The starting design was an antibody Fv against the KH-like domain of the GTPase Der from Lactobacillus delbrueckii subsp. bulgaricus. All structures and binding changes were predicted computationally, and none was confirmed by measurement.

Target sequence: QRIQSSVLNDLLLEASRLVPAPMVKGKRLRVYYMTQVKTNPPTFVVFCNDPELMHFSYQRFLINQLRENFDFTGTPIKILPRKRK

Starting design: VH: QVQLVQSGAEVKKPGSSVKVSCKASGYTFTDYNIHWVRQAPGQGLEWMGIIETYSGTTYYNQRFKGRVTITADESTSTAYMELSSLRSEDTAVYYCARNMLDTIALDYWGQGTLVTVSS VL: DIVMTQTPLSLSVTPGQPASISCRSSQSDKYDKILAEYHWYLQKPGQSPQLLIYKVSNRASGVPDRFSGSGSGTDFTLKISRVEAEDVGVYYCMQDYLSTVTFGQGTKLEIK

Structure prediction before any mutation:
């Protein structure tokens, strides 16, 4: 299953309203854009200001949002944070 | 069937390093993350860290202050934990454990590897 | 640092009687309901730990239905409706939050 980037970014916007992106020592994770790069396993690149700010609890939160909106039952989902620019 | 088989017991001197292996079978290795947990004699469980086997990304318990290195080799379906600058208090059984999908719960555990650090 | 506190630390139970073990996390954050997860493990004598309950109340595969989990916020409970001899061992709760995993100190269950 491949999900269009516009749909993914609408999801990302809604997710950010539930839980603010993490902040560590005055640096806040800023997530700019999400796109799906593979289907087997489903793999999503999340472009952000600093991949080191992406804790595994926040990754798990994003994975849960993906599973609530799409049928990935029993399928591994991979999140790959990458620095934009 | 899922199995995690660890390397054998080791006896080490203070100041040296140990590298414990964990060979996975019965599932697609890069689908599931691997944790390392240790247990000193008569003590509780202590989380050491995790590797995301798909990406190689690691997270470590800061209590080890950079003495732990976790790696994985997809071609052999094997995870490794290396602990350096060993001290007597590092004497423990070291476990690898598989992360479930979608949650940080450890559904399969290796048999454990006893590492004894003595002078 | 997050601390997971288990009570009691030791429990002696007559076979067939219920048992209850509590776990409390020192972490209290308005987002920990979403970002934190809580799990239970049993380590039988001489064995590796095994998963009993994940995400508060879900039994792992093969775990008898006499085991149940409940809780909310930072307070979590594992219950065994009727203790059997095979249930002896040390029970651990576990929290995962942000990039950290923390175990409780353990509760030893023995048969009286």
């Amino acid at each position: 299953q491949r999900i269009q980037s516009s749909v993914l970014n609408d999801l990302l916007l809604e997710a950010s309203r539930l839980v603010p992106a993490p902040m560590v020592k005055g640096k806040r994770l800023r997530v700019y854009y999400m796109t799906q790069v593979k289907t087997n396993p489903p793999t999503f690149v999340v472009f952000c200001n600093d991949p080191e700010l992406m804790h595994f609890s926040y990754q798990r939160f994003l994975i849960n949002q993906l599973r609530e909106n799409f049928d990935f039952t029993g399928t591994p989902i991979k999140i790959l944070p990458r620095k934009r620019k | 069937q899922v199995q995690l088989v660890q390397s054998g017991a080791e006896v080490k001197k203070p100041g040296s390093s140990v590298k414990v292996s964990c060979k996975a079978s019965g599932y697609t290795f890069t689908d599931y993350n691997i944790h390392w947990v240790r247990q000193a004699p008569g003590q509780g469980l202590e989380w050491m860290g995790i590797i995301e086997t798909y990406s190689g990304t690691t997270y470590y318990n800061q209590r080890f202050k950079g003495r732990v290195t976790i790696t994985a080799d997809e071609s052999t379906s094997t995870a490794y934990m290396e602990l350096s600058s060993l001290r007597s208090e590092d004497t423990a059984v070291y476990y690898c454990a598989r992360n479930m999908l979608d949650t940080i719960a450890l559904d399969y555990w290796g048999q454990g590897t006893l590492v004894t650090v003595s002078s | 640092d997050i601390v997971m506190t288990q009570t009691p630390l030791s429990l002696s139970v007559t076979p067939g009687q219920p048992a209850s073990i509590s776990c409390r996390s020192s972490q209290s954050d308005k987002y920990d309901k979403i970002l934190a997860e809580y799990h239970w493990y049993l380590q039988k004598p001489g064995q590796s730990p095994q998963l009993l309950i994940y995400k508060v109340s879900n039994r792992a595969s093969g775990v008898p239905d006499r085991f149940s989990g409940s809780g909310s916020g930072t307070d979590f409970t594992l219950k065994i409706s009727r203790v059997e001899a095979e249930d002896v061992g040390v029970y651990y709760c576990m929290q995962d939050y942000l990039s950290t995993v923390t175990f409780g100190q353990g509760t030893k269950l023995e048969i009286k």

Numbering runs sequentially along each chain. H: and L: mark the antibody's heavy and light chains, and target residues have no prefix.

The antibody surrounded Phe56 with H:Trp47, H:Ile50, H:Tyr59 and H:Ile104, while L:Leu98 hydrogen-bonded backbone to backbone with Phe56 and Ser57. Acidic side chains met two arginines on the same helix: L:Glu37 and L:Asp96 paired with Arg60, and H:Asp102 with Arg67. On one flank CDR-L1 covered Val19, Pro20 and Phe61, and on the other the heavy-chain loops lay against Pro76, Lys78 and Leu80.

## Variant 1: L:Leu98

The mutation was L:leucine 98 to glutamine, in CDR-L3, where the leucine rested against His55. Predicted binding was essentially unchanged, and the starting design remained the baseline. Glutamine kept the His55 contact and the backbone hydrogen bonds, suggesting that this position worked largely through its main chain.

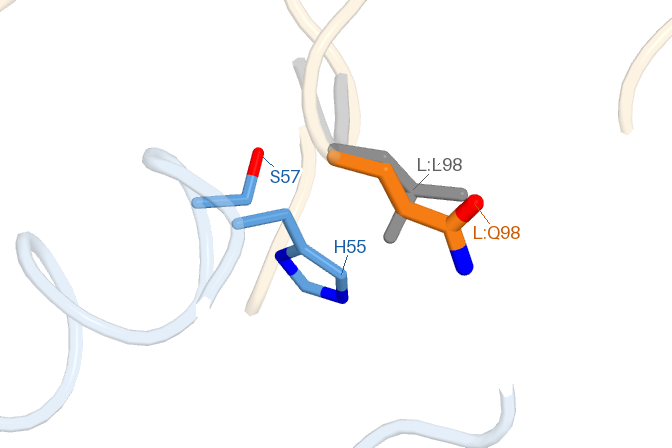
L:leucine 98 to glutamine beside His55 and Ser57, with the old side chain gray, the new one orange and target residues blue. These views use one predicted model apiece and draw its polar contacts as dashes; the text goes by what most predictions agree on, which may be fewer bonds.

## Variant 2: H:Thr57

In CDR-H2, H:threonine 57 to arginine replaced a residue with no lasting target contact. The mutation was predicted to strengthen binding and entered the baseline. Arginine lay against Pro81 and hydrogen-bonded to Gln59 and the Met54 backbone, while H:Glu52 took over a bond to Gln59 from H:Tyr59. The long side chain probably carried hydrogen-bond donors across a gap that threonine could not span.

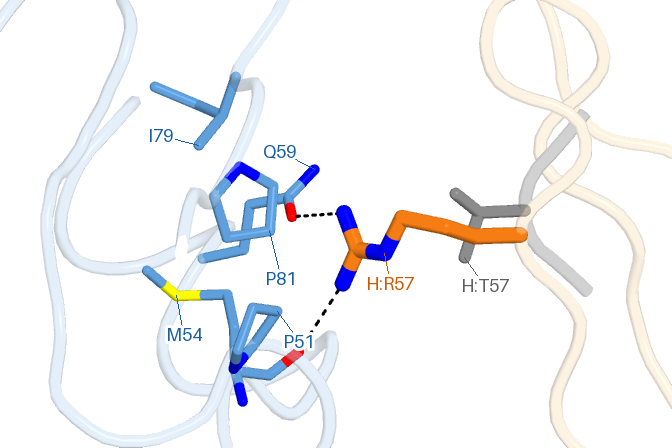
H:threonine 57 to arginine, with Met54, Gln59 and Pro81.

## Variant 3: H:Glu52

H:glutamate 52 to glutamine removed the charge from a CDR-H2 residue bonded to Gln59. The change was computed to be neutral and was not kept. Glutamine made a hydrogen bond to the same partner, so that interaction apparently needed no charge.

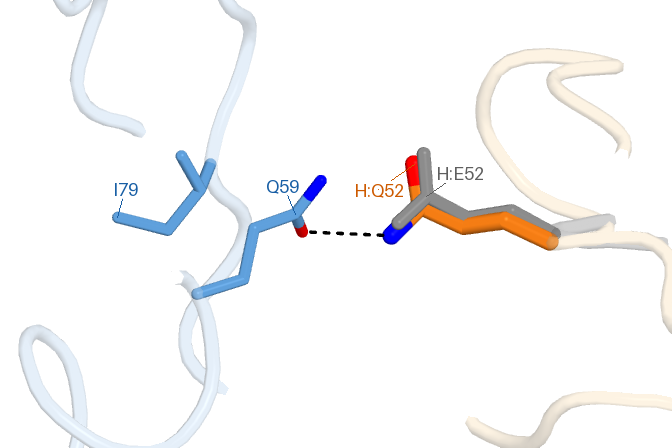
H:glutamate 52 to glutamine, near Gln59 and Ile79.

## Variant 4: H:Glu52 and L:Tyr31

This variant combined H:glutamate 52 to valine with L:tyrosine 31 to phenylalanine. The glutamate had bonded to Gln59, and the CDR-L1 tyrosine had covered Val19 and Pro20. Predicted binding was weaker, and both were dropped. Neither new residue held a contact with the target, and H:Arg57 lost its bonds to Met54 and Gln59. Each mutation removed a polar group, and either could have caused the loss.

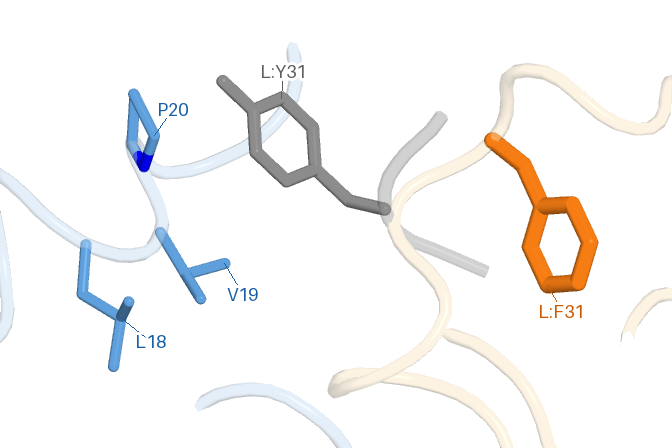
L:tyrosine 31 to phenylalanine, beside Leu18, Val19 and Pro20.

## Variant 5: both CDR3 loops

The mutations were H:threonine 103 to asparagine, L:tyrosine 97 to phenylalanine and L:serine 99 to aspartate. The first two residues had only grazed Arg60 and Ser57, respectively, whereas the serine had bonded to His55 and touched Phe56. Together they gave a predicted gain and were carried forward.

L:Asp99 lay against both His55 and Phe56, and L:Val101 joined the residues around Phe56, while the other two sites stayed peripheral. Closer packing there may have outweighed the loss of the Arg67 salt bridge, but no single mutation could be credited.

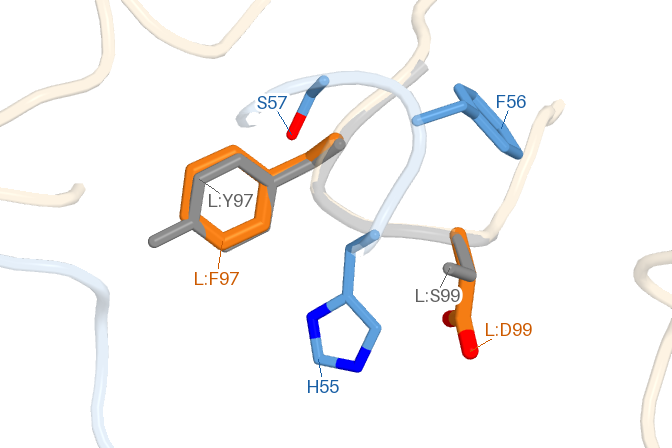
L:serine 99 to aspartate and L:tyrosine 97 to phenylalanine, with His55, Phe56 and Ser57.

## Variant 6: H:Glu52 and L:Ile34

H:glutamate 52 to glutamine, facing Gln59, was paired with L:isoleucine 34 to tyrosine, where the isoleucine had touched Val19 and Phe61. The pair was computed to be slightly favorable and became the baseline. Glutamine kept the Gln59 bond, and tyrosine extended the CDR-L1 contact to Leu18. Since glutamine alone had been neutral, wider coverage of this hydrophobic patch was the likelier cause, although that earlier test used a different baseline.

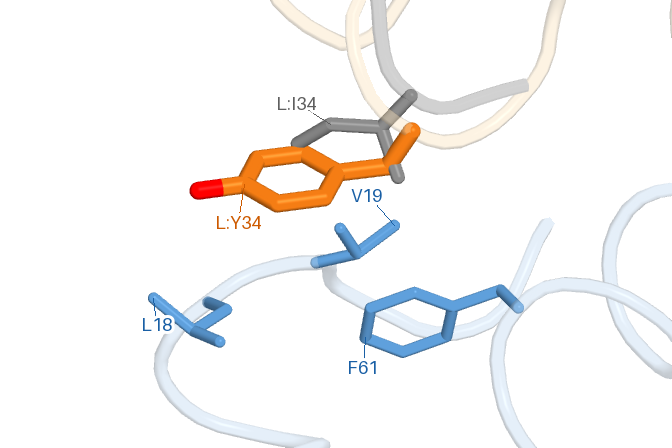
L:isoleucine 34 to tyrosine, with Leu18, Val19 and Phe61.

## Variant 7: three CDR-H2 positions

This variant changed H:glutamine 52 to leucine, H:arginine 57 to valine and H:tyrosine 59 to isoleucine. The old residues had bonded to Gln59 and the backbones of Pro51 and Met54, respectively, and the tyrosine had also leaned on His55 and Phe56. The predicted loss was large, and the baseline stood. The complex could not be modelled reliably, so the new contacts were unknown. Aliphatic side chains cannot make those hydrogen bonds, which plausibly left the loop unanchored.

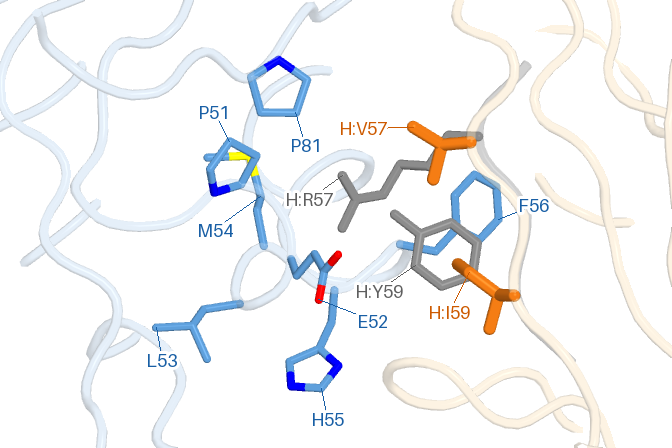
H:tyrosine 59 to isoleucine and H:arginine 57 to valine, with Pro51, Met54, His55 and Phe56.

## Variant 8: H:Met100

H:methionine 100 to proline altered a CDR-H3 residue that had no persistent contact with the target. It was predicted to stabilize the complex slightly and was adopted. Proline made no steady contact either, but H:Leu101 shifted from Gly74 and Pro76 to Lys78, the H:Asp102 backbone bonded to Asn64, and H:Thr30 gained a bond to Lys78. Proline restricts the backbone and may have acted by reshaping the loop.

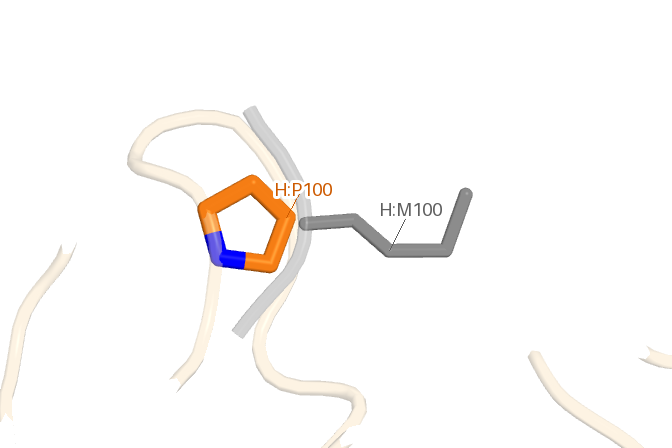
H:methionine 100 to proline, with no target residue near enough to show.

## Variant 9: H:Tyr54, L:Tyr34 and L:Thr100

The mutations were H:tyrosine 54 to glutamate, L:tyrosine 34 to glycine and L:threonine 100 to valine. H:Tyr54 had lain along the strand from Lys78 to Leu80 and bonded to the Ile79 backbone, L:Tyr34 had covered Val19 and Phe61, and L:Thr100 had brushed Phe56. Predicted binding was far weaker, so none was kept. Glutamate formed a salt bridge with Lys78 but gave up the rest of the strand, glycine scarcely reached the hydrophobic patch, and valine held no contact. The new charge pair probably could not replace aromatic packing on both flanks.

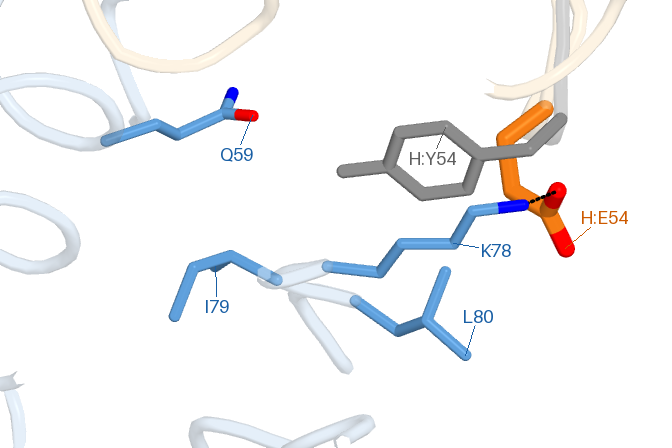
H:tyrosine 54 to glutamate, beside Lys78, Ile79 and Leu80.

## Variant 10: H:Thr30 and H:Asp102

H:threonine 30 to tryptophan came with H:aspartate 102 to glutamate. The threonine had hydrogen-bonded to Lys78, and the aspartate had engaged Asn64 and, in this baseline, Arg67 again. The pair was predicted to weaken binding and was set aside. Both replacements made only glancing contact, and the polar bonds disappeared. These sites may require short side chains, since even retaining the negative charge did not preserve the salt bridge.

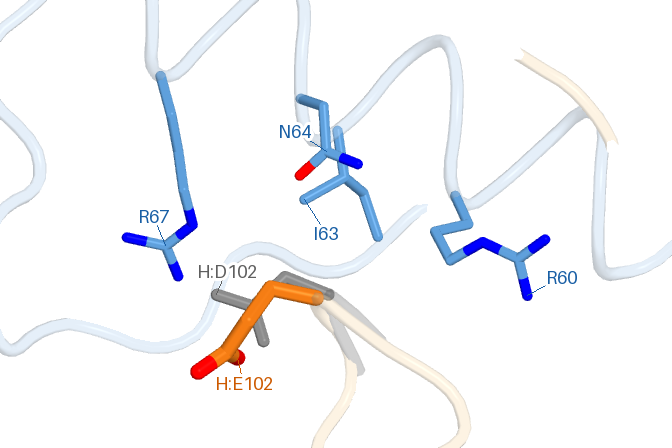
H:aspartate 102 to glutamate, with Arg60, Asn64 and Arg67.

## Variant 11: H:Arg57 and L:Leu35

This variant joined H:arginine 57 to valine with L:leucine 35 to tyrosine. The arginine had bonded to the Pro51 backbone and paired with the target's Glu52, and the leucine had nestled against Val19, Ser57 and Tyr58. The combination was computed to be unfavorable, leaving the baseline unchanged. Valine fell out of contact, while tyrosine kept Val19 but exchanged Ser57 and Tyr58 for Pro20 and Pro22. H:Trp47 and H:Ile50 also left Phe56, suggesting a disturbance that reached the center of the interface.

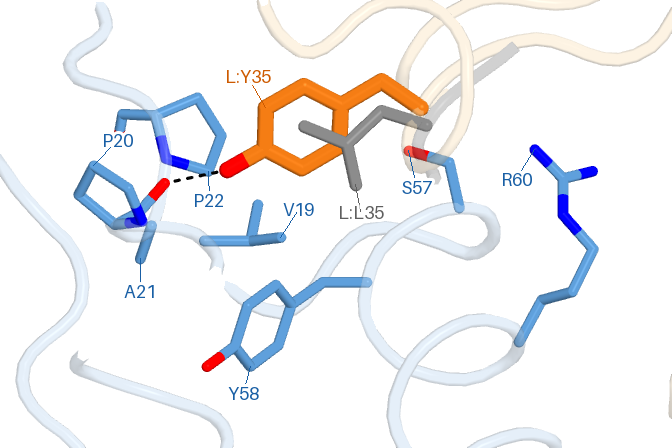
L:leucine 35 to tyrosine, among Val19, Pro20, Pro22, Ser57 and Tyr58.

## Variant 12: H:Asp31, L:Glu37 and L:Leu98

The mutations were H:aspartate 31 to leucine, L:glutamate 37 to glutamine and L:leucine 98 to methionine. The acids had formed salt bridges with Lys78 and Arg60, respectively, and the leucine had touched Pro22 and His55. The set was predicted to destabilize the complex greatly and was discarded. The new side chains packed much as before, but both salt bridges vanished, along with the backbone bond to Phe56. Lost charge pairing was a likely cause, though it was not tested alone.

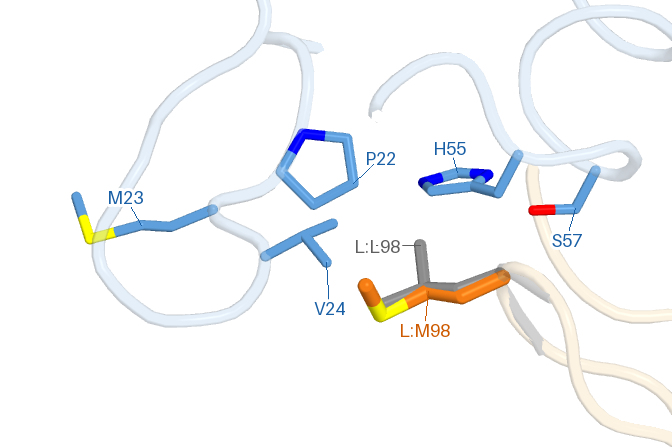
L:leucine 98 to methionine, with Pro22, His55 and Ser57.

## Variant 13: H:Arg57

H:arginine 57 to isoleucine changed only the residue that engaged Pro51 and Glu52 on the target. A slight predicted loss followed, and arginine stayed. Isoleucine gave up both polar interactions but settled against Pro81, which may have partly compensated.

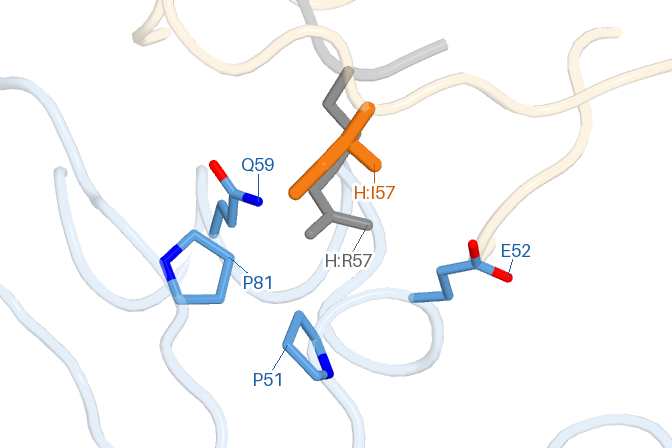
H:arginine 57 to isoleucine, with the target's Pro51, Glu52 and Pro81.

## Variant 14: H:Arg57 and L:Glu37

H:arginine 57 to tryptophan, again facing Pro51 and Glu52, was combined with L:glutamate 37 to aspartate. The glutamate had both lain along Arg60 and paired with its charge. Predicted binding was much weaker, and neither was retained. Tryptophan touched Pro51 and Pro81 without polar bonds, and aspartate kept the salt bridge but lost the packing. H:Trp47 also lost Phe56. The bulky ring, the shorter acid or both may have shifted the fit.

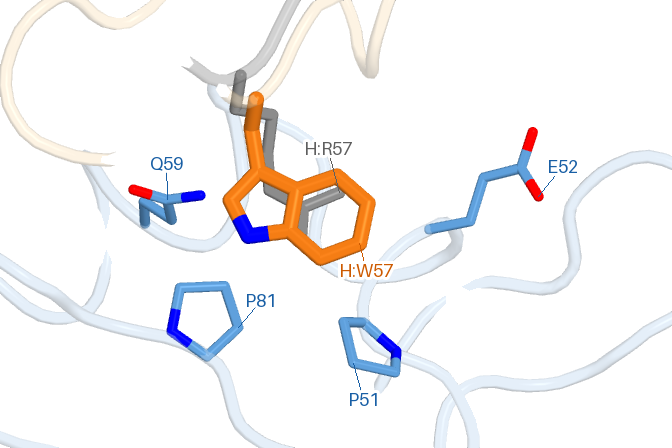
H:arginine 57 to tryptophan, with the target's Pro51, Glu52 and Pro81.

## Variant 15: H:Thr30, H:Asp31 and L:Leu98

This variant changed H:threonine 30 to tyrosine, H:aspartate 31 to leucine and L:leucine 98 to tyrosine. The two CDR-H1 residues had held Lys78 through hydrogen bonds and a salt bridge, and the leucine had touched Pro22 and His55. The result was a large predicted loss, and the baseline was kept. L:Tyr98 preserved the leucine's contacts, whereas CDR-H1 was left merely resting on Lys78 and Pro76. As in variant 12, depriving Lys78 of polar partners probably contributed.

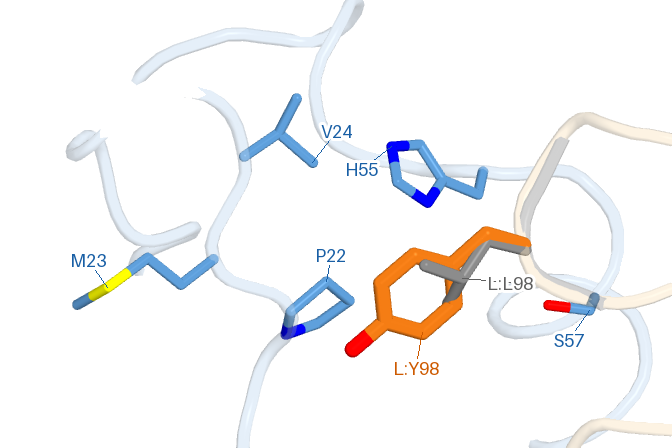
L:leucine 98 to tyrosine, with Pro22, His55 and Ser57.

## The resulting design

The best design was variant 8: VH: QVQLVQSGAEVKKPGSSVKVSCKASGYTFTDYNIHWVRQAPGQGLEWMGIIQTYSGRTYYNQRFKGRVTITADESTSTAYMELSSLRSEDTAVYYCARNPLDNIALDYWGQGTLVTVSS VL: DIVMTQTPLSLSVTPGQPASISCRSSQSDKYDKYLAEYHWYLQKPGQSPQLLIYKVSNRASGVPDRFSGSGSGTDFTLKISRVEAEDVGVYYCMQDFLDTVTFGQGTKLEIK

It carried H:Gln52, H:Arg57, H:Pro100, H:Asn103, L:Tyr34, L:Phe97 and L:Asp99. Its predicted binding was far stronger than that of the starting design, and its interface was modelled with confidence.

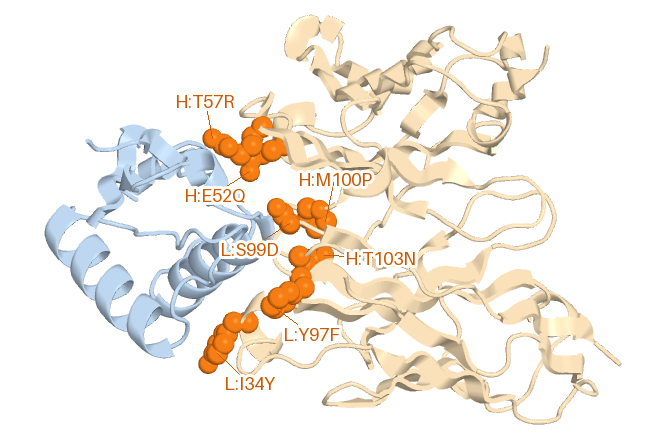
The final complex, with the target pale blue, the antibody pale orange and side chains that differ from the start as orange spheres.

The predictions favored a largely hydrophobic enclosure for Phe56, built from H:Trp47, H:Ile50, H:Tyr59, H:Ile104 and L:Val101, beside the backbone bonds of L:Leu98. On the flanks they favored aromatic rings, with L:Tyr34 over Val19 and Phe61 and H:Tyr54 along the Lys78 strand. The basic residues were best served by acids: L:Glu37 and L:Asp96 for Arg60, H:Asp102 for Arg67, and H:Asp31, helped by H:Thr30, for Lys78. Gln59 accepted either glutamate or glutamine at H:52.

Single mutations supported a long, positive side chain at H:57 and, more modestly, proline at H:100. The cautions came mostly from combined mutations and were less certain for any one position. The predictions favored avoiding an aliphatic CDR-H2, loss of the flanking rings, extra bulk at H:30 or L:35, and changes to the charge or length of the acids that formed salt bridges.